# A nanobody interface with a bacterial DUF3067 protein

The target is a DUF3067 domain-containing protein from bacteria. Its binding site combines the face of a helix, a neighbouring strand and the C-terminal tail. All effects on binding described here, like the structures themselves, come from a structure prediction model, not from experiments.

Target sequence: MTGQDLHQLLLSKWGRSYDIQVRRTQGKIFILIMWKYLEQASFPMNESEYLAHLDVVASYLNAWGGIEQVQRYLATTRERPRLGKAVSIPIDLGDRASEWMLENF

Starting nanobody (VHH): EVQLVESGGRLVRTGGSLRLSCAASGFIFGFYKMGWFRQAPGKEREVVAAIGPLLNSTWHADFVKGRFTISRDNAKNTVYLQMNSLKPEDTAVYYCAAAEPLRRFRLGNIVYWGQGTQVTVSS

Here is the predicted structure of the unmutated complex.
């Protein structure tokens, strides 16, 4: 999956190019679909920067084995990003979360 | 044209502090793993610290651990190196560098280099 594929998933689900943030909390990874989006005038990235950011997210999801987890979550969730409330997608990495981050240095 | 421009290198006394900055342009900064190398006279260029693009995870070489801290500000396209408790052995030219994500931060994987900034630590 590429960043362009990830972008198409967001557009297919919600019709908006939502920002994606990644958070690590207590050994778990969360993909946060944020309420800010590319089509807003105040959005801090242009389209090229946004797609490059999504490519990075997709690359980490590929390495973590998280692609199908994201796809399944997006297919089933009834929530959408709202001001102050992201859609939080938990990614199950098992016991190897720290190894993935360390192995890339 | 891709540019990495380091600044902040100067002469400082042992025990002093410096903050290096590296301003990036001509590429999508948020895509890249960023970091610092250094090269002392007559020595090979060695990695000092690196910071990831997505989780801001950091790595520091053992010889600077606890003394140096890398950080980045994607809104300003800038990476920083805070250098505390400086020693004469830290005297070197410091280079900003960029690598693709998920690549190890090593000489062979660096895609873009800065011109370097001189740090000199006196007795």
């Amino acid at each position: 999956m590429t960043g362009q594929d990830l972008h198409q998933l967001l557009l297919s689900k919600w019709g908006r190019s939502y920002d994606i943030q990644v958070r690590r909390t207590q050994g778990k990874i969360f993909i946060l679909i944020m309420w800010k989006y590319l089509e807003q005038a105040s959005f801090p990235m242009n389209e090229s920067e946004y797609l490059a950011h999504l490519d990075v997210v997709a690359s980490y999801l590929n390495a973590w084995g998280g692609i199908e987890q994201v796809q399944r979550y997006l297919a089933t969730t009834r929530e959408r990003p709202r001001l102050g409330k992201a859609v939080s997608i938990p990614i199950d990495l098992g016991d190897r979360a720290s190894e993935w981050m360390l192995e890339n240095f | 044209e891709v540019q990495l421009v380091e600044s902040g290198g100067r002469l400082v006394r042992t025990g002093g502090s410096l903050r290096l900055s590296c301003a990036a342009s001509g590429f999508i900064f948020g895509f890249y793993k960023m970091g610092w190398f250094r090269q002392a006279p007559g020595k090979e260029r060695e990695v000092v610290a690196a910071i990831g693009p997505l989780l801001n995870s950091t790595w520091h070489a053992d010889f600077v651990k606890g003394r140096f801290t890398i950080s980045r500000d994607n809104a300003k396209n800038t990476v920083y190196l805070q250098m505390n408790s400086l020693k004469p052995e830290d005297t070197a030219v410091y280079y900003c560098a960029a690598a693709e994500p998920l690549r190890r931060f090593r000489l062979g994987n660096i895609v873009y280099w800065g011109q370097g900034t001189q740090v000199t630590v006196s007795s």

Both chains are numbered sequentially, without an antibody scheme. In CDR1, binder I28 and F31 lie along the target helix from S48 to V56, and binder K33 hydrogen-bonds to the backbone of target N104. In CDR2, binder L54 and L55 cover a hydrophobic patch around target V22. In CDR3, binder L102 rests against target S59 and Y60. Binder A50, S57, W59 and R104 surround the target's terminal residue, F105.

Each step makes one mutation in the parent, the best design so far, and is judged against it.

## CDR2 and the hydrophobic patch

Step 1 is L54Y, and predicted affinity is much lower. The parent's leucine sits among target V22, V56, V57 and Y60, whereas the tyrosine variant cannot be placed reliably. A longer ring with a polar tip probably fits poorly into this nonpolar hollow.

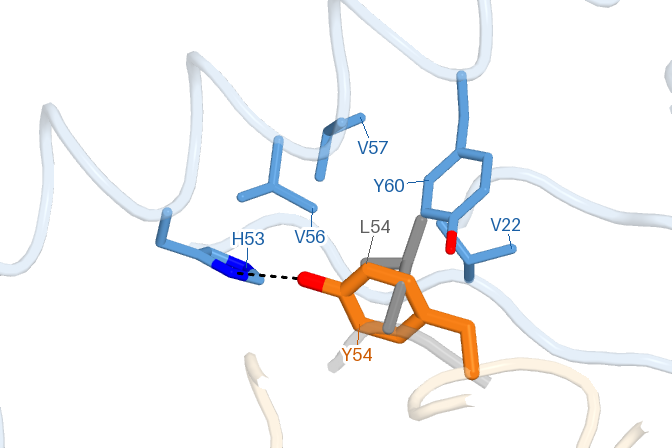
L54Y beside target V22, H53, V56, V57 and Y60, with the old side chain gray, the new one orange and target residues blue. The close-ups each come from a single predicted structure, whose polar contacts are dashed; the text goes by what most predictions agree on, which may be fewer bonds.

In step 2, L55G makes the nanobody far less likely to bind, by the model. The leucine contacts target V22 and W64, and without it no dependable binding geometry emerges. Glycine removes hydrophobic surface and loosens the backbone, and either could matter.

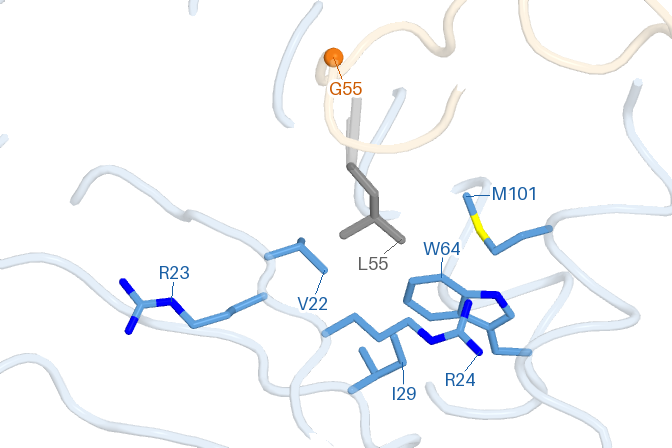
L55G, laid onto the parent's pose, with target V22, R24, W64 and M101.

## The helix face and the strand

Step 3, G52D, is expected to enhance affinity and is carried forward. The glycine in CDR2 only grazes target F105. Aspartate rests against that ring and hydrogen-bonds to target Y60. A carboxylate is a good acceptor for a tyrosine hydroxyl, which plausibly explains the gain.

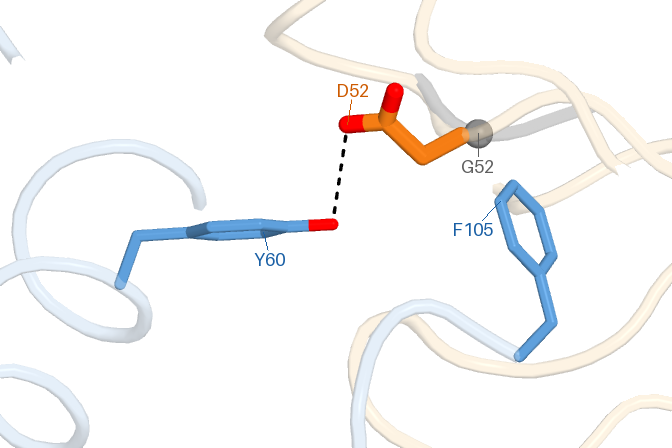
G52D with target Y60 and F105.

With F31Y in step 4, predicted affinity is higher, and this variant becomes the parent. Phenylalanine contacts target V56, while tyrosine also reaches target A52, one helical turn away. The ring may sit better on the helix, though no hydrogen bond appears for its hydroxyl.

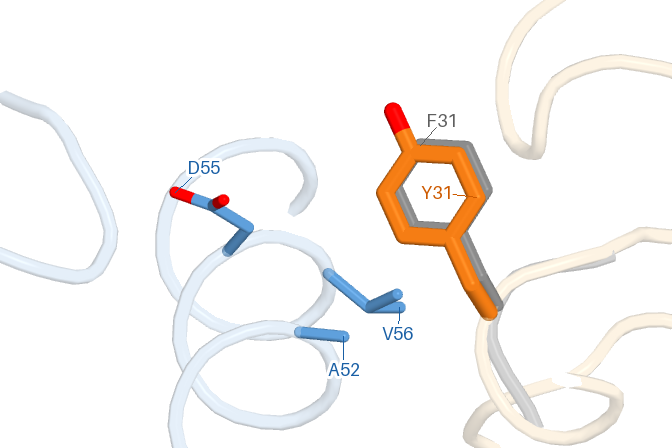
F31Y with target A52, D55 and V56.

Step 5 introduces S57D, which is predicted to be helpful and joins the parent. Like the serine, this CDR2 aspartate lies against target F105, but it adds a salt bridge to target R24 on the strand. The benefit probably comes from pairing opposite charges while keeping the existing contact.

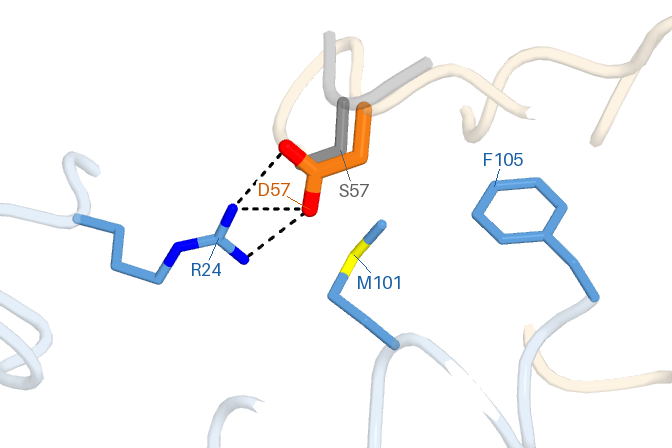
S57D with target R24, M101 and F105.

Step 6, the reversal D52G, is expected to reduce affinity. The hydrogen bond to target Y60 disappears, leaving only a faint contact with target F105. That bond seems to remain useful alongside the newer mutations, and the parent keeps D52.

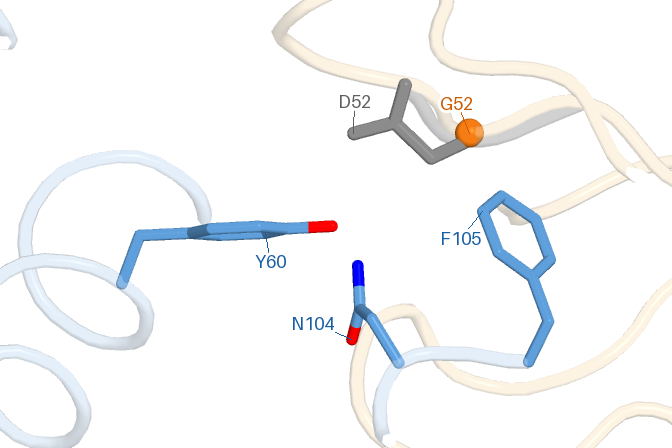
D52G with target Y60, N104 and F105.

## Binder position 55, by target V22 and W64

In step 7, L55K is predicted to be very harmful. The leucine's contacts with target V22 and W64 give way to an uncertain pose. Lysine has a hydrocarbon stem, but its charged tip is probably costly to bury here.

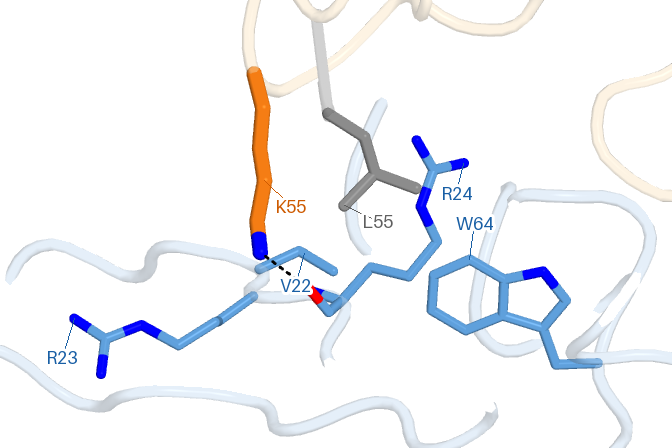
L55K with target V22, R23, R24 and W64.

Step 8 tries L55W, and predicted affinity is far lower. Tryptophan keeps contact with target V22, hydrogen-bonds to its backbone and reaches target R23 and R24, but leaves target W64. The nanobody shifts: despite some new contacts elsewhere, binder I28 loses target S48 and A52, and binder Y31 trades target V56 for S59. The large ring seems to fit only by unseating CDR1.

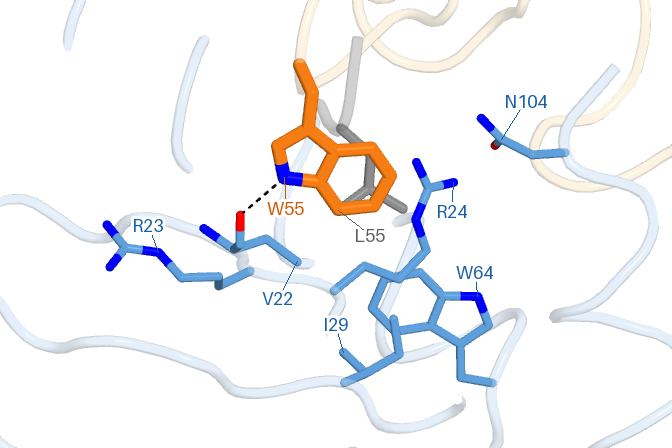
L55W with target V22, R23, R24 and W64.

L55R, in step 9, is expected to reduce affinity sharply. With arginine replacing the leucine against target V22 and W64, the model finds no convincing arrangement. Together, the four substitutions suggest that this position needs both nonpolar character and roughly the size of leucine.

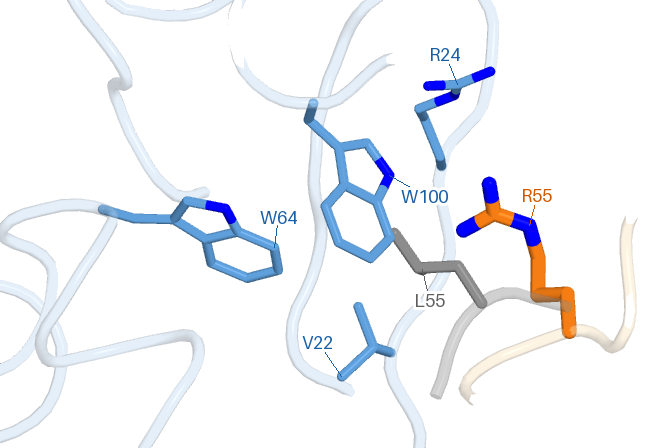
L55R with target V22, R24, W64 and W100.

## Around the target's terminal phenylalanine

Step 10, R104Q in CDR3, is predicted to be harmless but no improvement, so the parent keeps arginine. Both side chains lie against target F105, which suggests that the contact depends more on their methylene groups than on a positive charge.

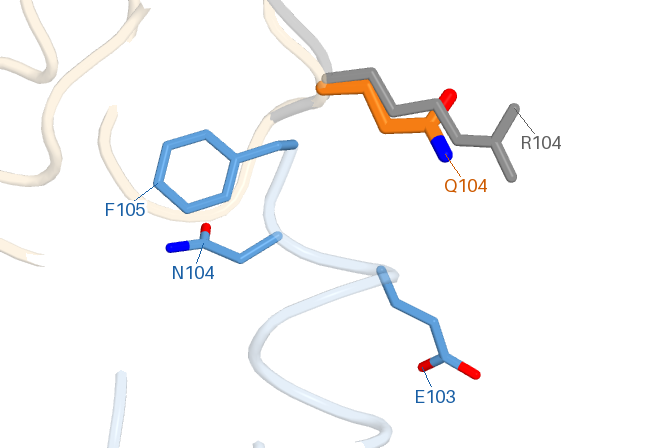
R104Q with target E103, N104 and F105.

After A50Y in step 11, the nanobody is less likely to bind, by the model. The CDR2 alanine contacts target F105, whereas tyrosine merely brushes target E103, and binder W59 loses target F105 as well. The added bulk probably crowds the space that the target's ring occupies.

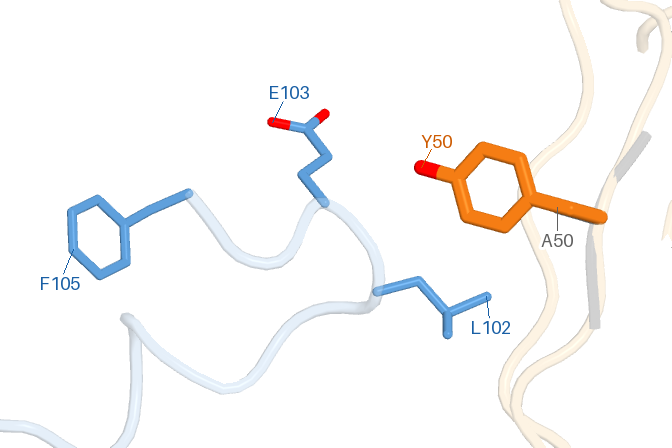
A50Y with target L102, E103 and F105.

## Along the target helix

Step 12 is the reversal Y31F, and predicted affinity is lower. In the current parent, tyrosine contacts only target V56, while phenylalanine reaches both A52 and V56. Tyrosine is thus favored in both directions, but the A52 contact seen in step 4 cannot explain why.

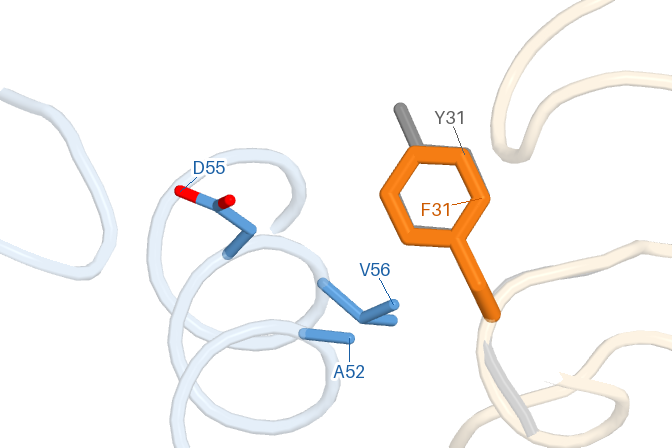
Y31F with target A52, D55 and V56.

In step 13, L102F is expected to reduce affinity greatly. Phenylalanine retains this CDR3 leucine's contacts with target S59 and Y60 and adds target A63 and W100. The contacts alone do not explain the loss, although the rigid ring may fit awkwardly. Touching more of the target need not improve a design.

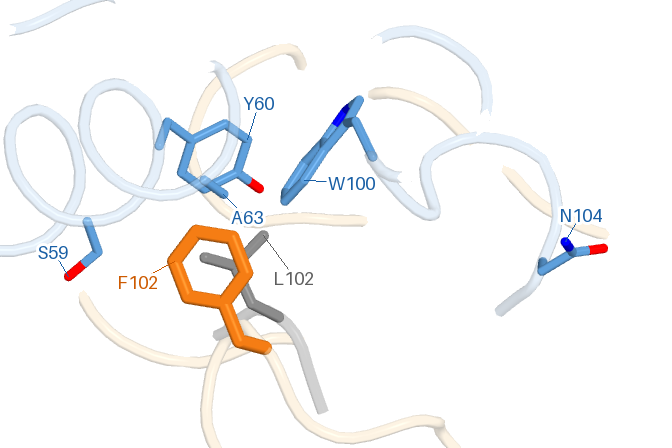
L102F with target S59, Y60, A63 and W100.

## CDR3, CDR1 and the target's tail

Step 14 makes F105I in the binder's CDR3, and predicted affinity is essentially unchanged, so the parent stays. Either residue only skims the target's own F105. Binder L102 gains a contact with target W100, with no evident benefit.

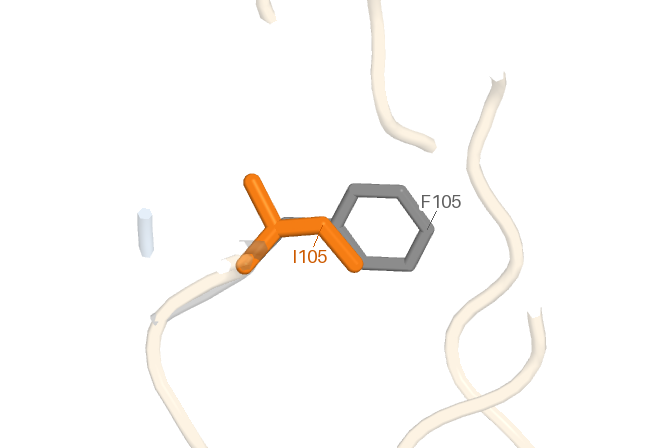
Binder F105I, with no target residue close enough to draw.

K33R, in step 15, is predicted to be very harmful. The parent's lysine hydrogen-bonds to both the backbone and the side chain of target N104. Arginine loses these bonds and makes only glancing contact with target Y60. Because the charge is conserved, the reach and shape of lysine appear to be what matter.

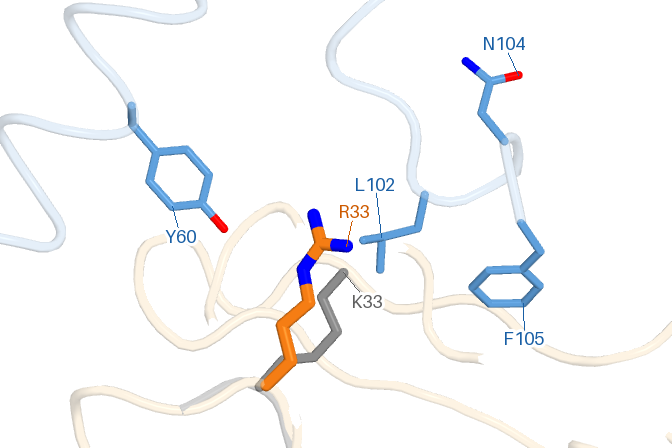
K33R with target Y60, L102, N104 and F105.

Step 16 brings R104G, and predicted affinity is lower. Arginine lies against target F105, but glycine hardly reaches it or target N104. Since glutamine is tolerated, the position seems to need a side chain long enough to cover the ring, charged or not.

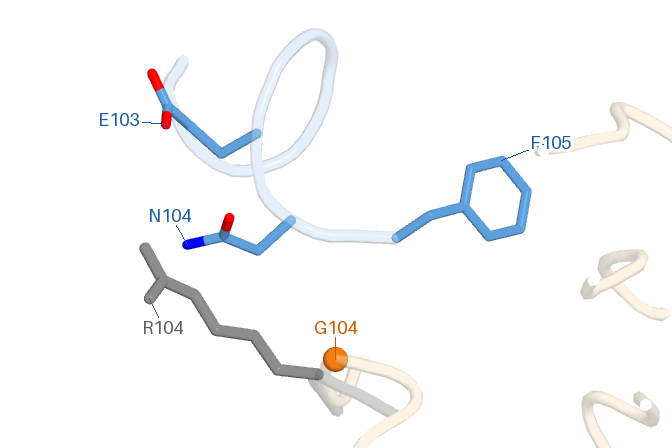
R104G with target E103, N104 and F105.

With binder F105N in step 17, the nanobody is much less likely to bind, by the model. Asparagine makes fuller contact with target F105 than phenylalanine does, but binder R104 loses its hold on that ring. Given that isoleucine is tolerated, a hydrophobic residue here may support the shape of CDR3.

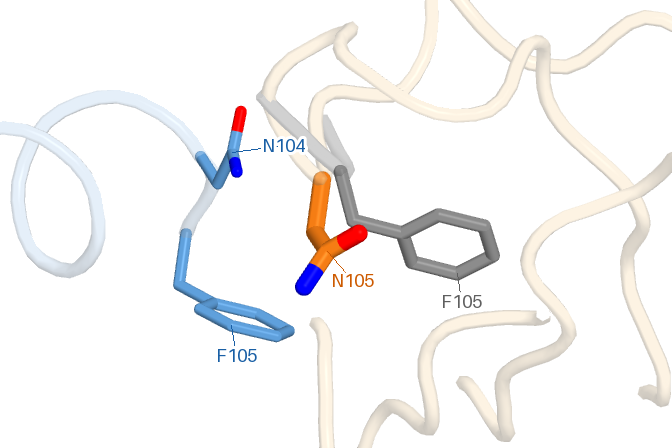
Binder F105N with target N104 and F105.

Step 18, G108E, is predicted to be neutral and is not carried forward. Neither residue at this CDR3 position makes a lasting contact with the target, which fits the lack of effect. Binder D52 picks up a contact with target F105, to no apparent advantage.

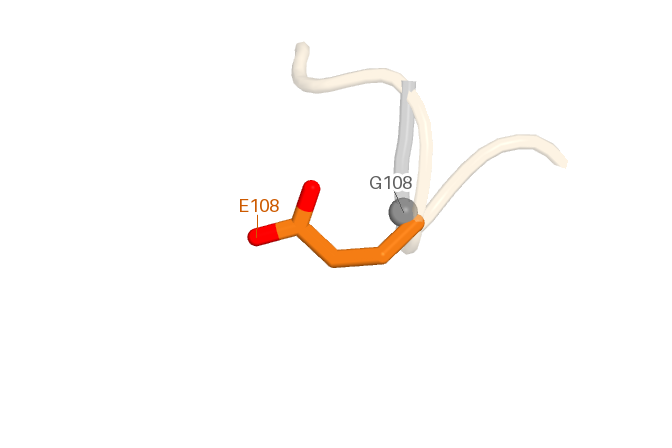
G108E, with no target residue near enough to show.

## CDR1 beside target V56

In step 19, Y31D is expected to reduce affinity severely. Aspartate keeps the tyrosine's contact with target V56 and hydrogen-bonds to target H53. Elsewhere, binder D52 and L55 gain contacts, but L55 loses target V22, and binder I28 loses target S48 and A52. The new polar bonds apparently cannot make up for the missing ring and the disturbed packing.

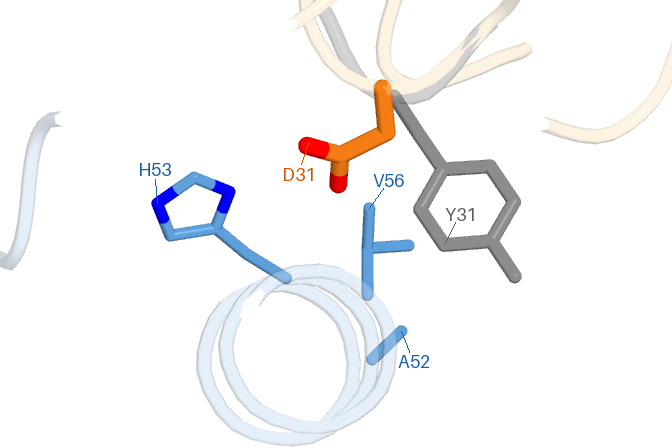
Y31D, with the parent laid onto the new pose, beside target A52, H53 and V56.

## The interface as a whole

The best design in the series carries F31Y/G52D/S57D. Its predicted affinity is much higher than that of the starting nanobody, and its interface is modelled with confidence.

Final sequence: EVQLVESGGRLVRTGGSLRLSCAASGFIFGYYKMGWFRQAPGKEREVVAAIDPLLNDTWHADFVKGRFTISRDNAKNTVYLQMNSLKPEDTAVYYCAAAEPLRRFRLGNIVYWGQGTQVTVSS

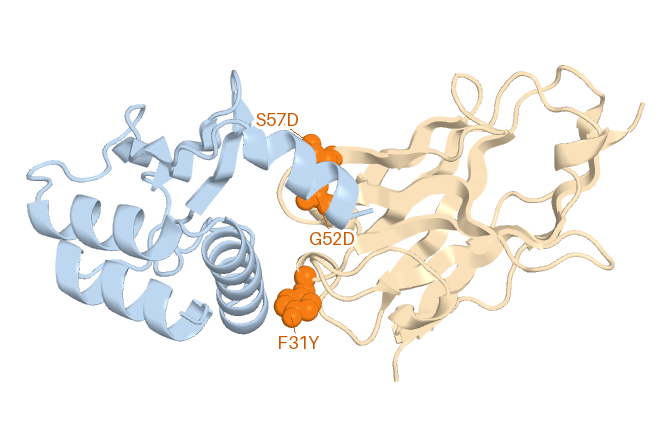
The whole final complex, with the target pale blue, the binder pale orange and the side chains of F31Y/G52D/S57D as orange spheres.

The predictions favor a hydrophobic core of leucines at binder positions 54, 55 and 102, covering target V22, V56, V57, Y60 and W64. Around that core they favor well-placed polar partners: binder K33 for target N104, binder D52 for target Y60, and binder D57 for target R24. On the helix, binder position 31 does best with tyrosine, followed by phenylalanine, and poorly with aspartate.

Near target F105, the model prefers a small residue at binder position 50, a long side chain such as arginine or glutamine at 104, and a hydrophobic one at 105. Binder I28 and W59 also make contacts, but their preferences are untested.

The changes to avoid, by these predictions, are aromatic rings in place of the core leucines, glycine or a positive charge at binder position 55, bulk at 50, arginine at 33, glycine at 104 and asparagine at 105. The favored mutations add polar groups while leaving the hydrophobic packing intact.